The starting design is a nanobody modelled against a helical surface of a YwqH-like family protein from Halobacillus, which it meets mainly through its CDR2 and CDR3 loops.

Target sequence: MVENEYLIRSLTSDIWSLHNRMQSNMEDISRLEQAKFNILNEQDELAIQKRLVFEPELSPGTWTGKHSTEFLNIRSDIEQAYTNIINGRVESLLERITSEISRLQNVNASLSHSLESKQSQIDSMNNN

Starting nanobody: QVQLVESGGGLVQAGGSLRLSCAVSGRTFNIQNLGWFRQAPGKEREFVAGILWNPGLTYVADSAKGRFTISRDNAKNSVYLQMDSLKPEDTALYYCAAAKRFNYFKRRKVDGYDYWGQGTQVTVSS

Computed backbone of the complex, before any changes:
Amino acid sequence: MVENEYLIRSLTSDIWSLHNRMQSNMEDISRLEQAKFNILNEQDELAIQKRLVFEPELSPGTWTGKHSTEFLNIRSDIEQAYTNIINGRVESLLERITSEISRLQNVNASLSHSLESKQSQIDSMNNN
Amino acid sequence: QVQLVESGGGLVQAGGSLRLSCAVSGRTFNIQNLGWFRQAPGKEREFVAGILWNPGLTYVADSAKGRFTISRDNAKNSVYLQMDSLKPEDTALYYCAAAKRFNYFKRRKVDGYDYWGQGTQVTVSS
Repeated sequence: MVENEYLIRSLTSDIWSLHNRMQSNMEDISRLEQAKFNILNEQDELAIQKRLVFEPELSPGTWTGKHSTEFLNIRSDIEQAYTNIINGRVESLLERITSEISRLQNVNASLSHSLESKQSQIDSMNNN
Repeated sequence: QVQLVESGGGLVQAGGSLRLSCAVSGRTFNIQNLGWFRQAPGKEREFVAGILWNPGLTYVADSAKGRFTISRDNAKNSVYLQMDSLKPEDTALYYCAAAKRFNYFKRRKVDGYDYWGQGTQVTVSS
């Protein structure tokens, strides 16, 4: 039974290697989830700052004519370009984070199945 | 025919430390892992920390992570639970347990262990 004892110790070591890889992936998932949360908070803060920059209104009674209209149009164009850049980059980053979380979860599912298989082998050897 | 005897319990103030000992005797070559469990009044027995007899790999419950450390002394056939930063919620009867055969999925469950000590009381006052 010396061969079974050696094999059981080897399989147990393999199980712990899989466990450590799964734990490392879980820590990475936690960091990515926190990053996602922080990005969403930054997006809220950018919306507040955009309001502070673009919300001071020119009173129509203060500015009349072609130059006032042209200034308001230019400001509106700048505001829209700023918003499109931020939203596009934020959406791309959130998609990358979500995709990486899903990848790591799938890797852990595969590692869990491998771990179950190694435990079944240990069980078989212990029953002989 | 494995016997487990716990010691080192007592009364300690919150934030304090205790070291529990579990002396293992009998047919110890058949033991693959050991664990510490605890039972508070009116609650189920719950896992605290465990260790593979060989090669000494450890695993700890989330509630104990960073505060409790399990270790062994092969020369003395003993397992220790170092408990730091104790809280009133840690008040319980602490049991040492041993398993003849390691099962990863039962490593934190009562039914994964075959031999049990009588327990040592830990009381953490606020």

All structures and binding effects here are computed; none is measured. Residues are numbered sequentially along each chain, without an antibody numbering scheme.

CDR2 lies against the target's Arg9, Thr12 and Trp16. CDR3 spans two stretches of the target, Thr12 to His19 and Leu115 to Asn127. Each variant is made from the best nanobody so far, called the parent, and compared with it.

## Variant 1

The substitutions are Thr58 to Ile, Phe102 to Leu and Tyr104 to Ser. Thr58, in CDR2, grazes target Trp16. In CDR3, Phe102 rests on target Thr12, while Tyr104 sits among target Ile15, Trp16, His19 and Leu115 and hydrogen-bonds to His19. Both also hydrogen-bond through their backbones to target Gln119. How do these substitutions alter the interaction?

The predicted interaction is greatly diminished, with no reliable binding position, and the parent stays. Losing the aromatic rings is a plausible cause, but the three effects cannot be separated.

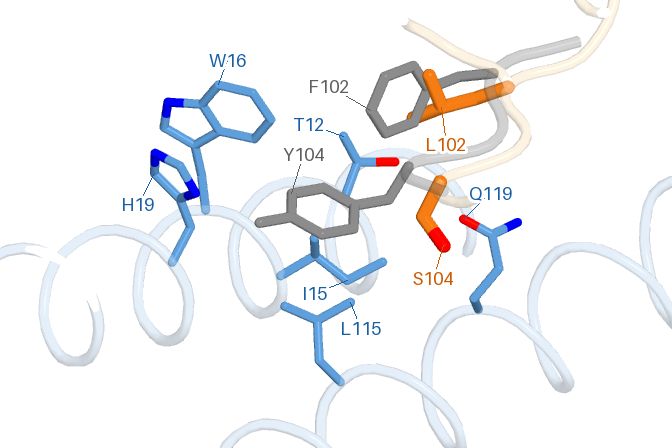
Tyr104 to Ser and Phe102 to Leu on the parent's pose, with old side chains gray, new ones orange, and target residues, including Thr12, His19 and Gln119, blue. These views use one predicted model apiece and draw its polar contacts as dashes; the text follows the consensus of the predictions, so the two can differ.

## Variant 2

Gln32, in CDR1, only brushes target Ile8 and Asn126. Is binding gained or reduced with Gln32 to Asn?

Predicted binding is reduced, and the nanobody's placement becomes uncertain, so the parent stays. Asn keeps the amide on a shorter chain, and such faint contacts do not explain the loss.

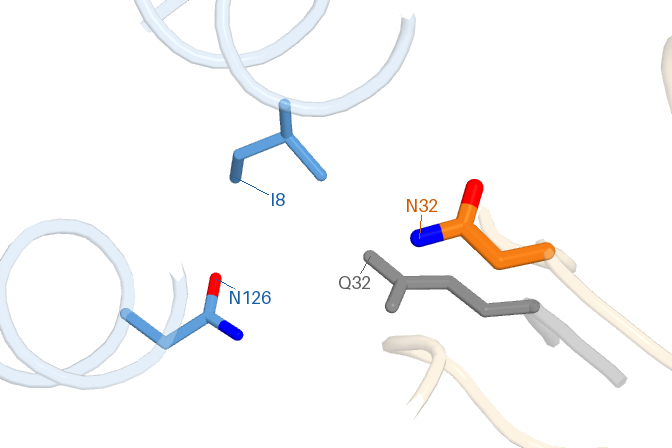
Gln32 to Asn, with target Ile8 and Asn126.

## Variant 3

Leu52, in CDR2, leans against target Thr12. Does Leu52 to Ser compromise recognition of the target?

No, predicted recognition improves, and this variant becomes the parent. Ser52 lightly touches target Trp16, the binder's Pro55 settles against target Ser13, and its Phe102 now reaches target Ile15 and Trp16 too. A smaller side chain may let neighboring residues fit more closely.

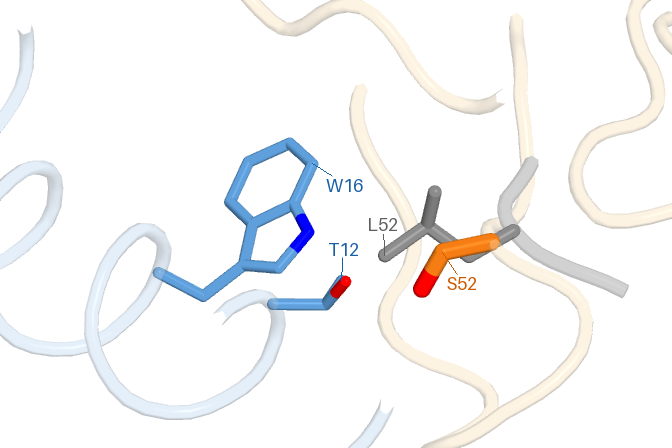
Leu52 to Ser, with target Thr12 and Trp16.

## Variant 4

In CDR3, Arg101 lies against target Asn126. Tyr104 contacts target Ile15, His19 and Leu115, with hydrogen bonds to His19 and Gln119. Is pairing Arg101 to Lys with Tyr104 to Ser harmful or helpful to the complex?

Very harmful in the prediction, which yields no dependable arrangement; neither is kept. Lys preserves the positive charge, whereas Ser removes a whole ring and cannot put its hydroxyl where Tyr does. Position 104 is therefore the likelier cause, though it is not isolated.

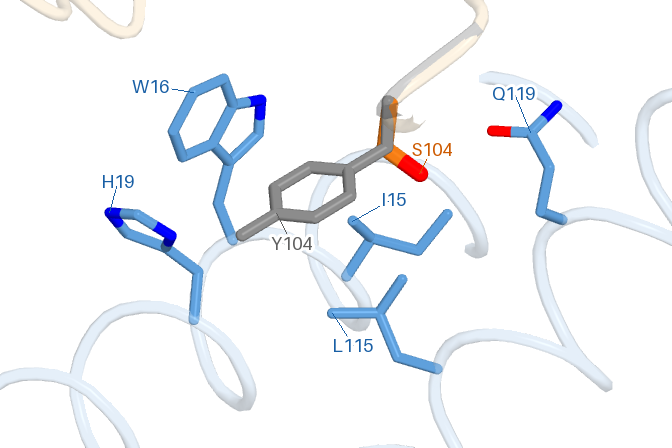
Tyr104 to Ser on the parent's pose, near target Ile15, His19 and Leu115.

## Variant 5

Phe102 covers target Thr12, Ile15 and Trp16, and Tyr104 both rests on and hydrogen-bonds to target His19. Is binding tighter or looser after Phe102 to Met and Tyr104 to Phe?

It is predicted to be far looser, without a convincing pose, and the parent stays. Met replaces a rigid ring with a flexible chain, and Phe lacks the hydroxyl suited to bonding with histidine. Either loss, or both, could be responsible.

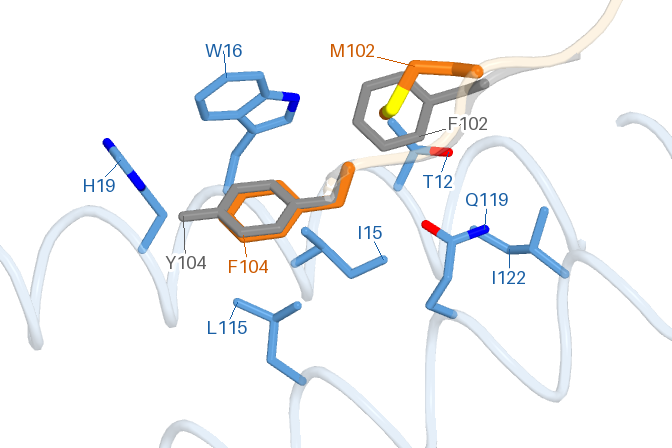
Tyr104 to Phe and Phe102 to Met on the parent's pose, near target Ile15, Trp16 and His19.

## Variant 6

Leu57, in CDR2, presses against target Trp16. If Leu57 to Gly goes into the binder, is the complex more or less stable?

The computed complex is much less stable and has no well-defined geometry, so Leu stays. Gly probably leaves the target's broad indole ring short of hydrophobic cover, and it may also loosen the loop.

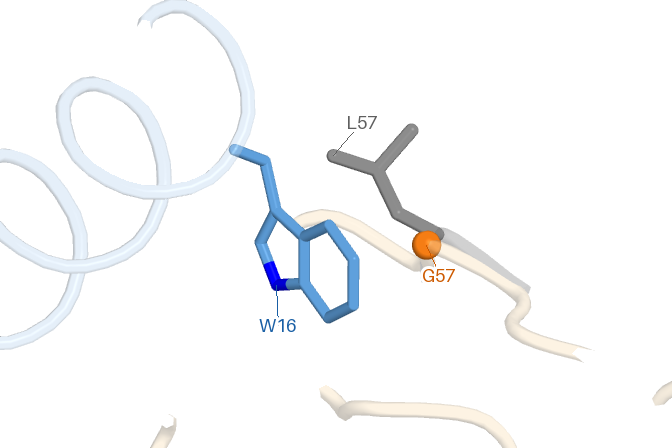
Leu57 to Gly on the parent's pose, with target Trp16.

## Variant 7

This variant combines Phe102 to Tyr with Arg107 to Tyr. Both original CDR3 residues contact target Trp16, and Phe102 also meets target Thr12 and Ile15. What does the pair do to the interaction?

The modelled interaction is sharply diminished, with no trustworthy placement, and the pair is dropped. A hydroxyl at 102 may suit its largely nonpolar surroundings poorly, while position 107 loses charge and flexibility. Their shares of the effect are unknown.

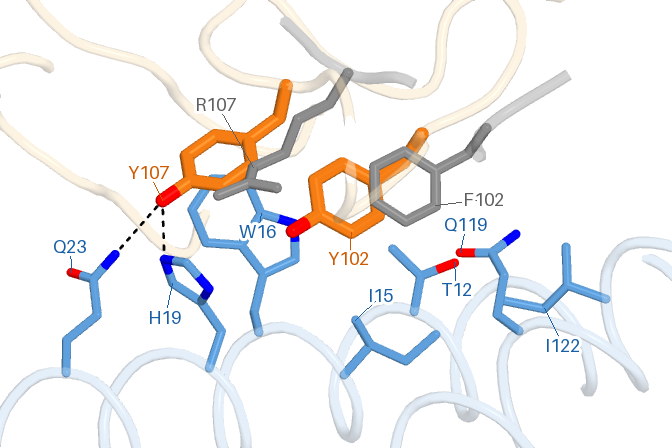
Phe102 to Tyr and Arg107 to Tyr, near target Thr12, Ile15, Trp16 and His19.

## Variant 8

Lys100, in CDR3, has no consistent contact with the target. Does Lys100 to Arg bring a gain or a reduction in binding?

Neither; predicted binding is about unchanged, and the parent stays. Arg makes no lasting contact either, as seems reasonable for a swap that preserves charge outside the contact surface.

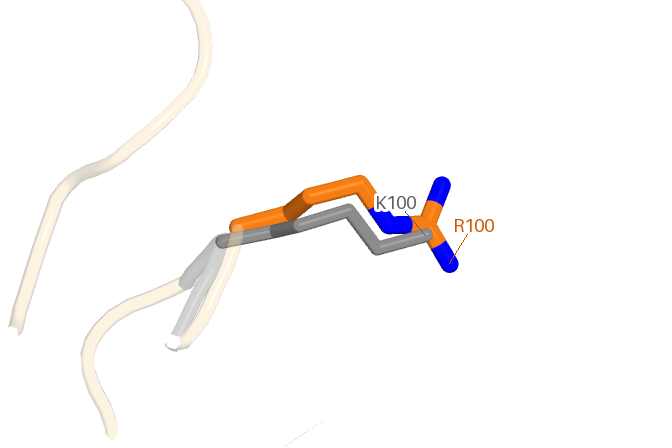
Lys100 to Arg, with no target residue near enough to draw.

## Variant 9

Asn54, in CDR2, sits against target Arg9. Does Asn54 to Gln compromise recognition?

Yes, predicted recognition is compromised, so Asn stays. Gln still meets target Arg9, but the nanobody shifts position. Accommodating the longer side chain may disturb the fit elsewhere.

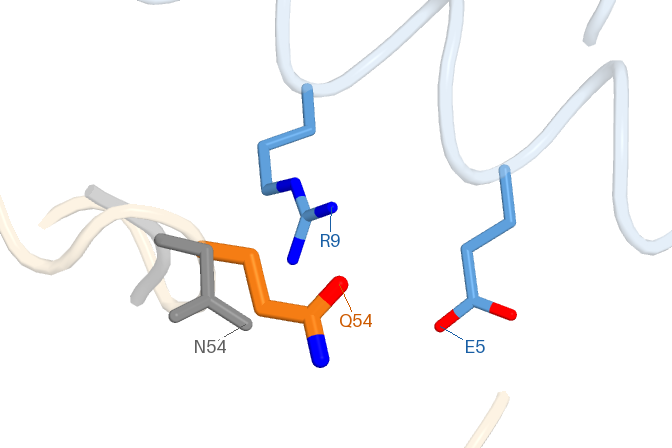
Asn54 to Gln, with target Glu5 and Arg9.

## Variant 10

Leu57 lays its branched side chain on target Trp16. Is Leu57 to Ala harmful or helpful to the complex?

It is predicted to be very harmful, leaving the binding position unresolved, and is not kept. Together with the Gly result, this suggests that position 57 needs hydrophobic bulk, and that a methyl group is too little.

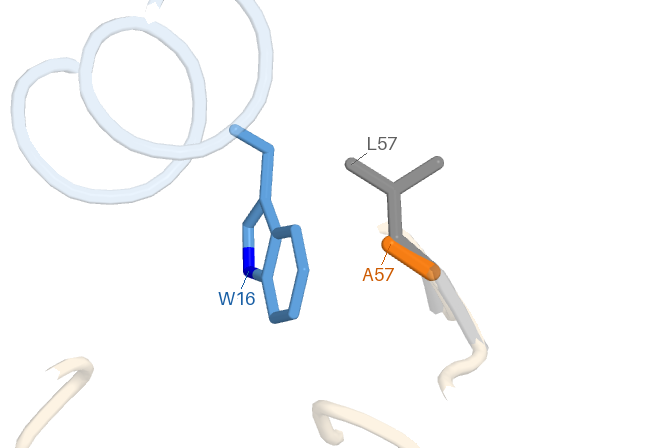
Leu57 to Ala on the parent's pose, with target Trp16.

## Variant 11

Gln32 skims target Ile8 and Asn126, while Tyr59, in CDR2, rests on target Trp16. Tighter or looser binding after Gln32 to Asn with Tyr59 to Trp?

Neither, really, by the prediction, and the parent stays. Trp59 maintains contact with target Trp16, Asn32 has no regular partner, and the binder's Pro55 leaves target Ser13. Trp may offset a cost of Asn32, or both may be neutral in this parent.

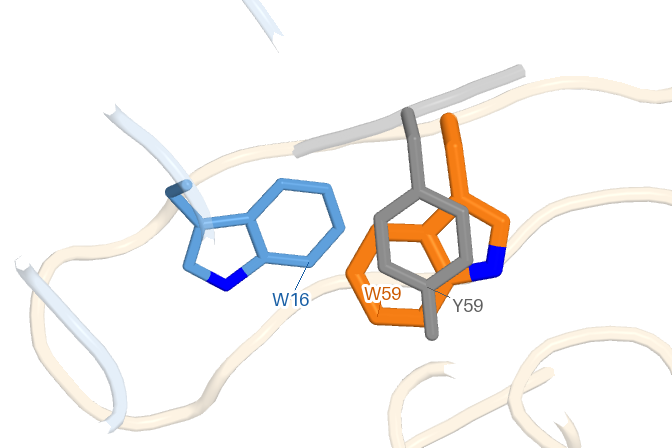
Tyr59 to Trp, with target Trp16.

## Variant 12

Leu57 and Tyr59 both lie against target Trp16. With Leu57 to Ile and Tyr59 to Trp in the binder, is the complex more or less stable?

More stable, as computed, and this becomes the parent. Both new residues contact target Trp16, although the binder's Asn54, Pro55 and Arg107 lose their packing against target Arg9, Ser13 and Trp16, respectively. Different branching beside a larger ring may fit the target's indole better, but neither substitution is tested alone.

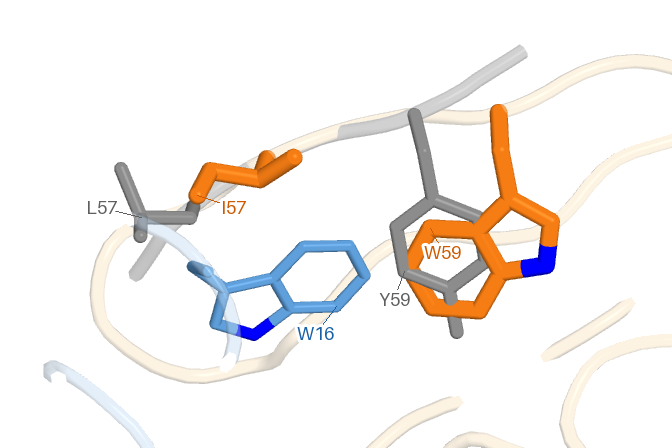
Leu57 to Ile and Tyr59 to Trp, with target Trp16.

## Variant 13

The substitutions are Ile57 to Val, Tyr104 to Leu and Phe105 to Tyr. Ile57 touches target Trp16; Tyr104 meets target Ile15, Trp16, His19 and Leu115; and Phe105, in CDR3, lies across target Leu115, Glu116 and Gln119. How does the interaction change?

It is greatly diminished in the prediction, with no credible pose, so the parent stays. Val trims hydrophobic bulk, Leu lacks both ring and hydroxyl, and Tyr adds polarity near target Leu115. Any of these could contribute.

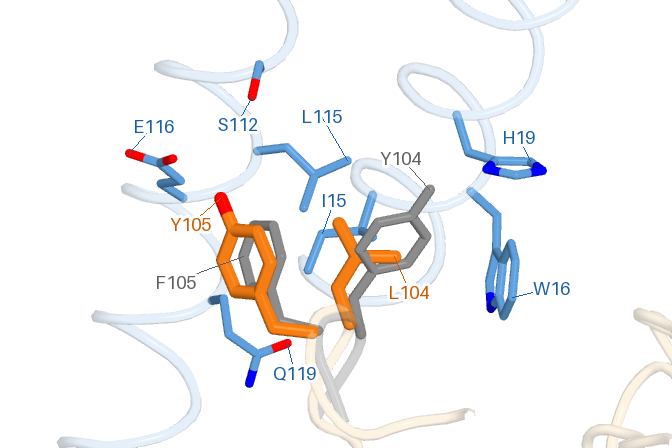
Tyr104 to Leu and Phe105 to Tyr on the parent's pose, near target His19, Leu115, Glu116 and Gln119.

## Variant 14

Arg107 now only grazes target Trp16 and His19. Is binding gained or reduced with Arg107 to Trp?

Reduced, according to the prediction, and Arg stays. Trp107 finds no persistent contact with the target, so the binder seems to trade a flexible, charged residue for bulk that it cannot use.

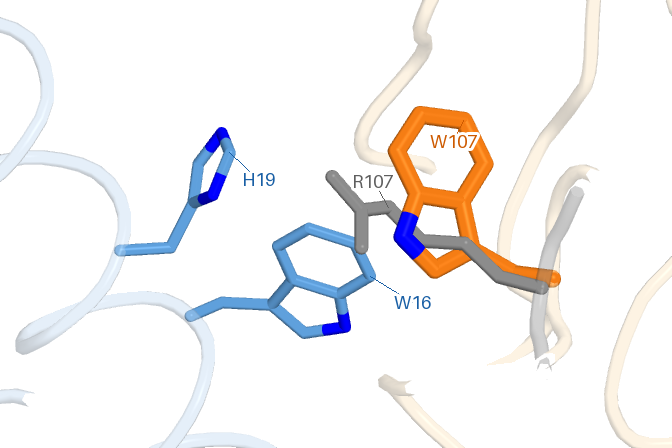
Arg107 to Trp, with target Trp16 and His19.

## Variant 15

Phe102 and Tyr104 share target Ile15 and Trp16, and their backbones bond to target Gln119, against which the binder's Asn103 rests. Do Phe102 to Met, Asn103 to His and Tyr104 to Trp together compromise recognition?

Yes, predicted recognition is severely compromised, and the nanobody cannot be placed reliably. None is kept. Reshaping three consecutive side chains may disrupt this segment's fit, even with a ring still at 104.

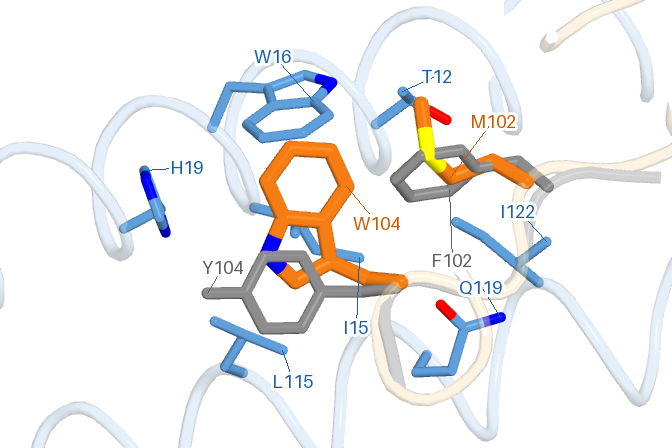
Tyr104 to Trp and Phe102 to Met on the parent's pose, near target Ile15, Trp16, His19 and Gln119.

## Variant 16

Phe102 nestles against target Thr12, Ile15 and Trp16, with its backbone bonded to target Gln119. Is Phe102 to Tyr, alone, harmful or helpful?

Very harmful to the modelled complex, so Phe stays. Tyr102 keeps target Ile15 and Trp16 and hydrogen-bonds to His19, but loses Thr12 and the Gln119 bond. The nanobody shifts: its Ile57 and Trp59 reach target His19 and its Pro55 meets target Trp16, while its Arg101 leaves target Asn126 and its Tyr104 leaves target Ile15. The hydroxyl probably cannot fit the original site, so its new hydrogen bond comes at the expense of a better arrangement.

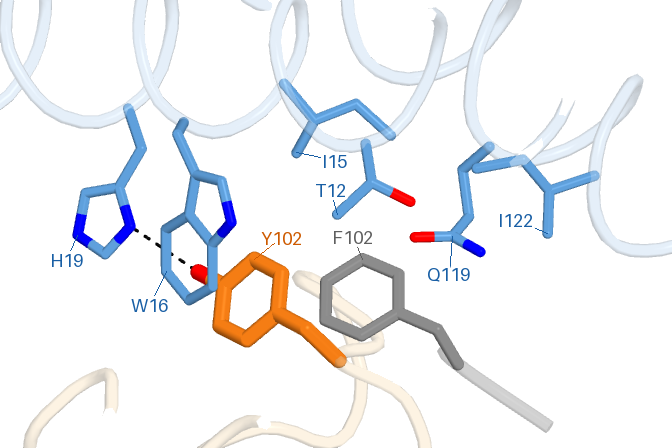
Phe102 to Tyr, near target Thr12, Ile15, Trp16, His19 and Gln119.

## Variant 17

The binder's Trp59 rests against target Trp16. Is binding tighter or looser after Trp59 to Met?

Neither; expected binding is about the same, and Trp stays. Met59 also contacts target Trp16, now joined by the binder's Ser52 and Pro55. A sizeable hydrophobic side chain apparently serves here even without a ring.

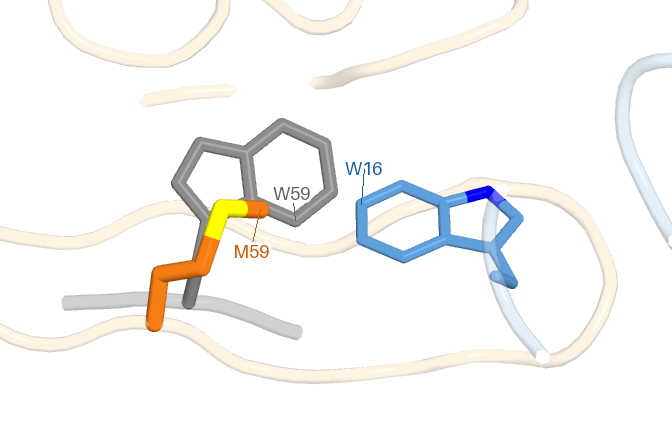
Trp59 to Met, with target Trp16.

## Variant 18

Gln32 and Asn33 in CDR1, and Pro55 in CDR2, make no sustained target contact in this parent. If Gln32 to Asn, Asn33 to Ile and Pro55 to Asp go in together, is the complex more or less stable?

It is predicted to be more stable, and all three are carried forward. Asn32 brushes target Thr12, Ile33 brushes target Trp16, and the binder's Asp55 and Ser52 both settle against that same tryptophan. Fuller enclosure of its ring may explain the gain, though no single substitution can be credited.

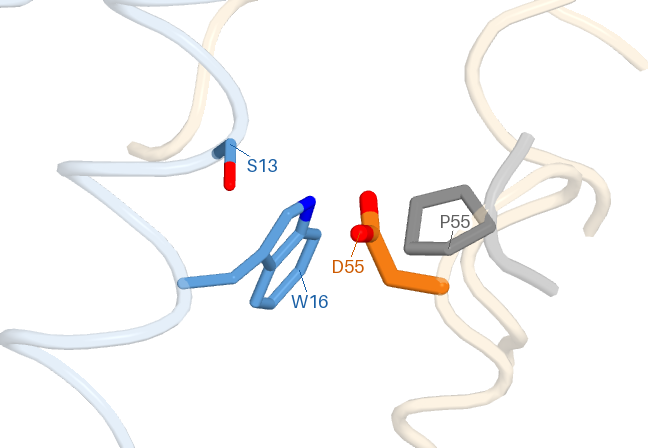
Pro55 to Asp, with target Ser13 and Trp16.

## The resulting design

Variant 18 is the best overall, with far better predicted binding than the start and a moderately confident modelled interface. It carries Gln32 to Asn, Asn33 to Ile, Leu52 to Ser, Pro55 to Asp, Leu57 to Ile and Tyr59 to Trp.

Final sequence: QVQLVESGGGLVQAGGSLRLSCAVSGRTFNINILGWFRQAPGKEREFVAGISWNDGITWVADSAKGRFTISRDNAKNSVYLQMDSLKPEDTALYYCAAAKRFNYFKRRKVDGYDYWGQGTQVTVSS

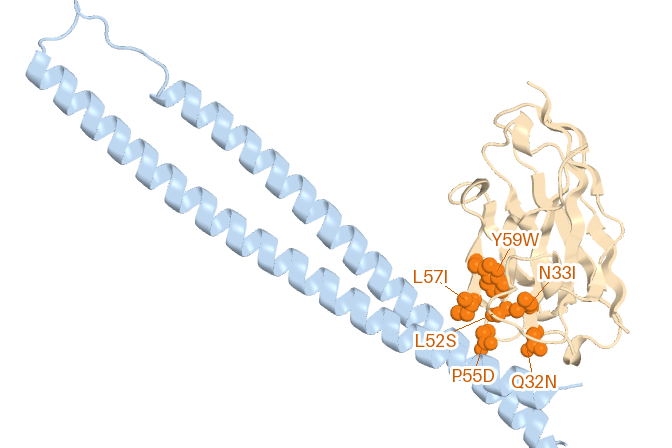
The whole final complex, with the target pale blue, the binder pale orange and side chains that differ from the start as orange spheres.

## What this target wants

The predictions favor an aromatic CDR3 segment: Phe102 against target Thr12, Ile15 and Trp16; Tyr104 among target Ile15, Trp16, His19 and Leu115; and Phe105 across target Leu115, Glu116 and Gln119. Hydrogen bonds link Tyr104 to target His19, and the backbones of 102 and 104 to target Gln119. The preference for Phe over Tyr at 102 is shown directly. Every variant altering 104 or 105 fares far worse, but each carries other substitutions too.

They also favor surrounding target Trp16 with CDR2: a small Ser at 52, a bulky aliphatic Ile or Leu at 57, and a large hydrophobic residue such as Trp or Met at 59. Asp55 joins this cluster, though its own contribution is unknown.

They disfavor shrinking binder position 57 to Ala or Gly, adding a hydroxyl at 102, lengthening Asn54 to Gln and placing Trp at 107, and they give good reason to leave Tyr104 intact.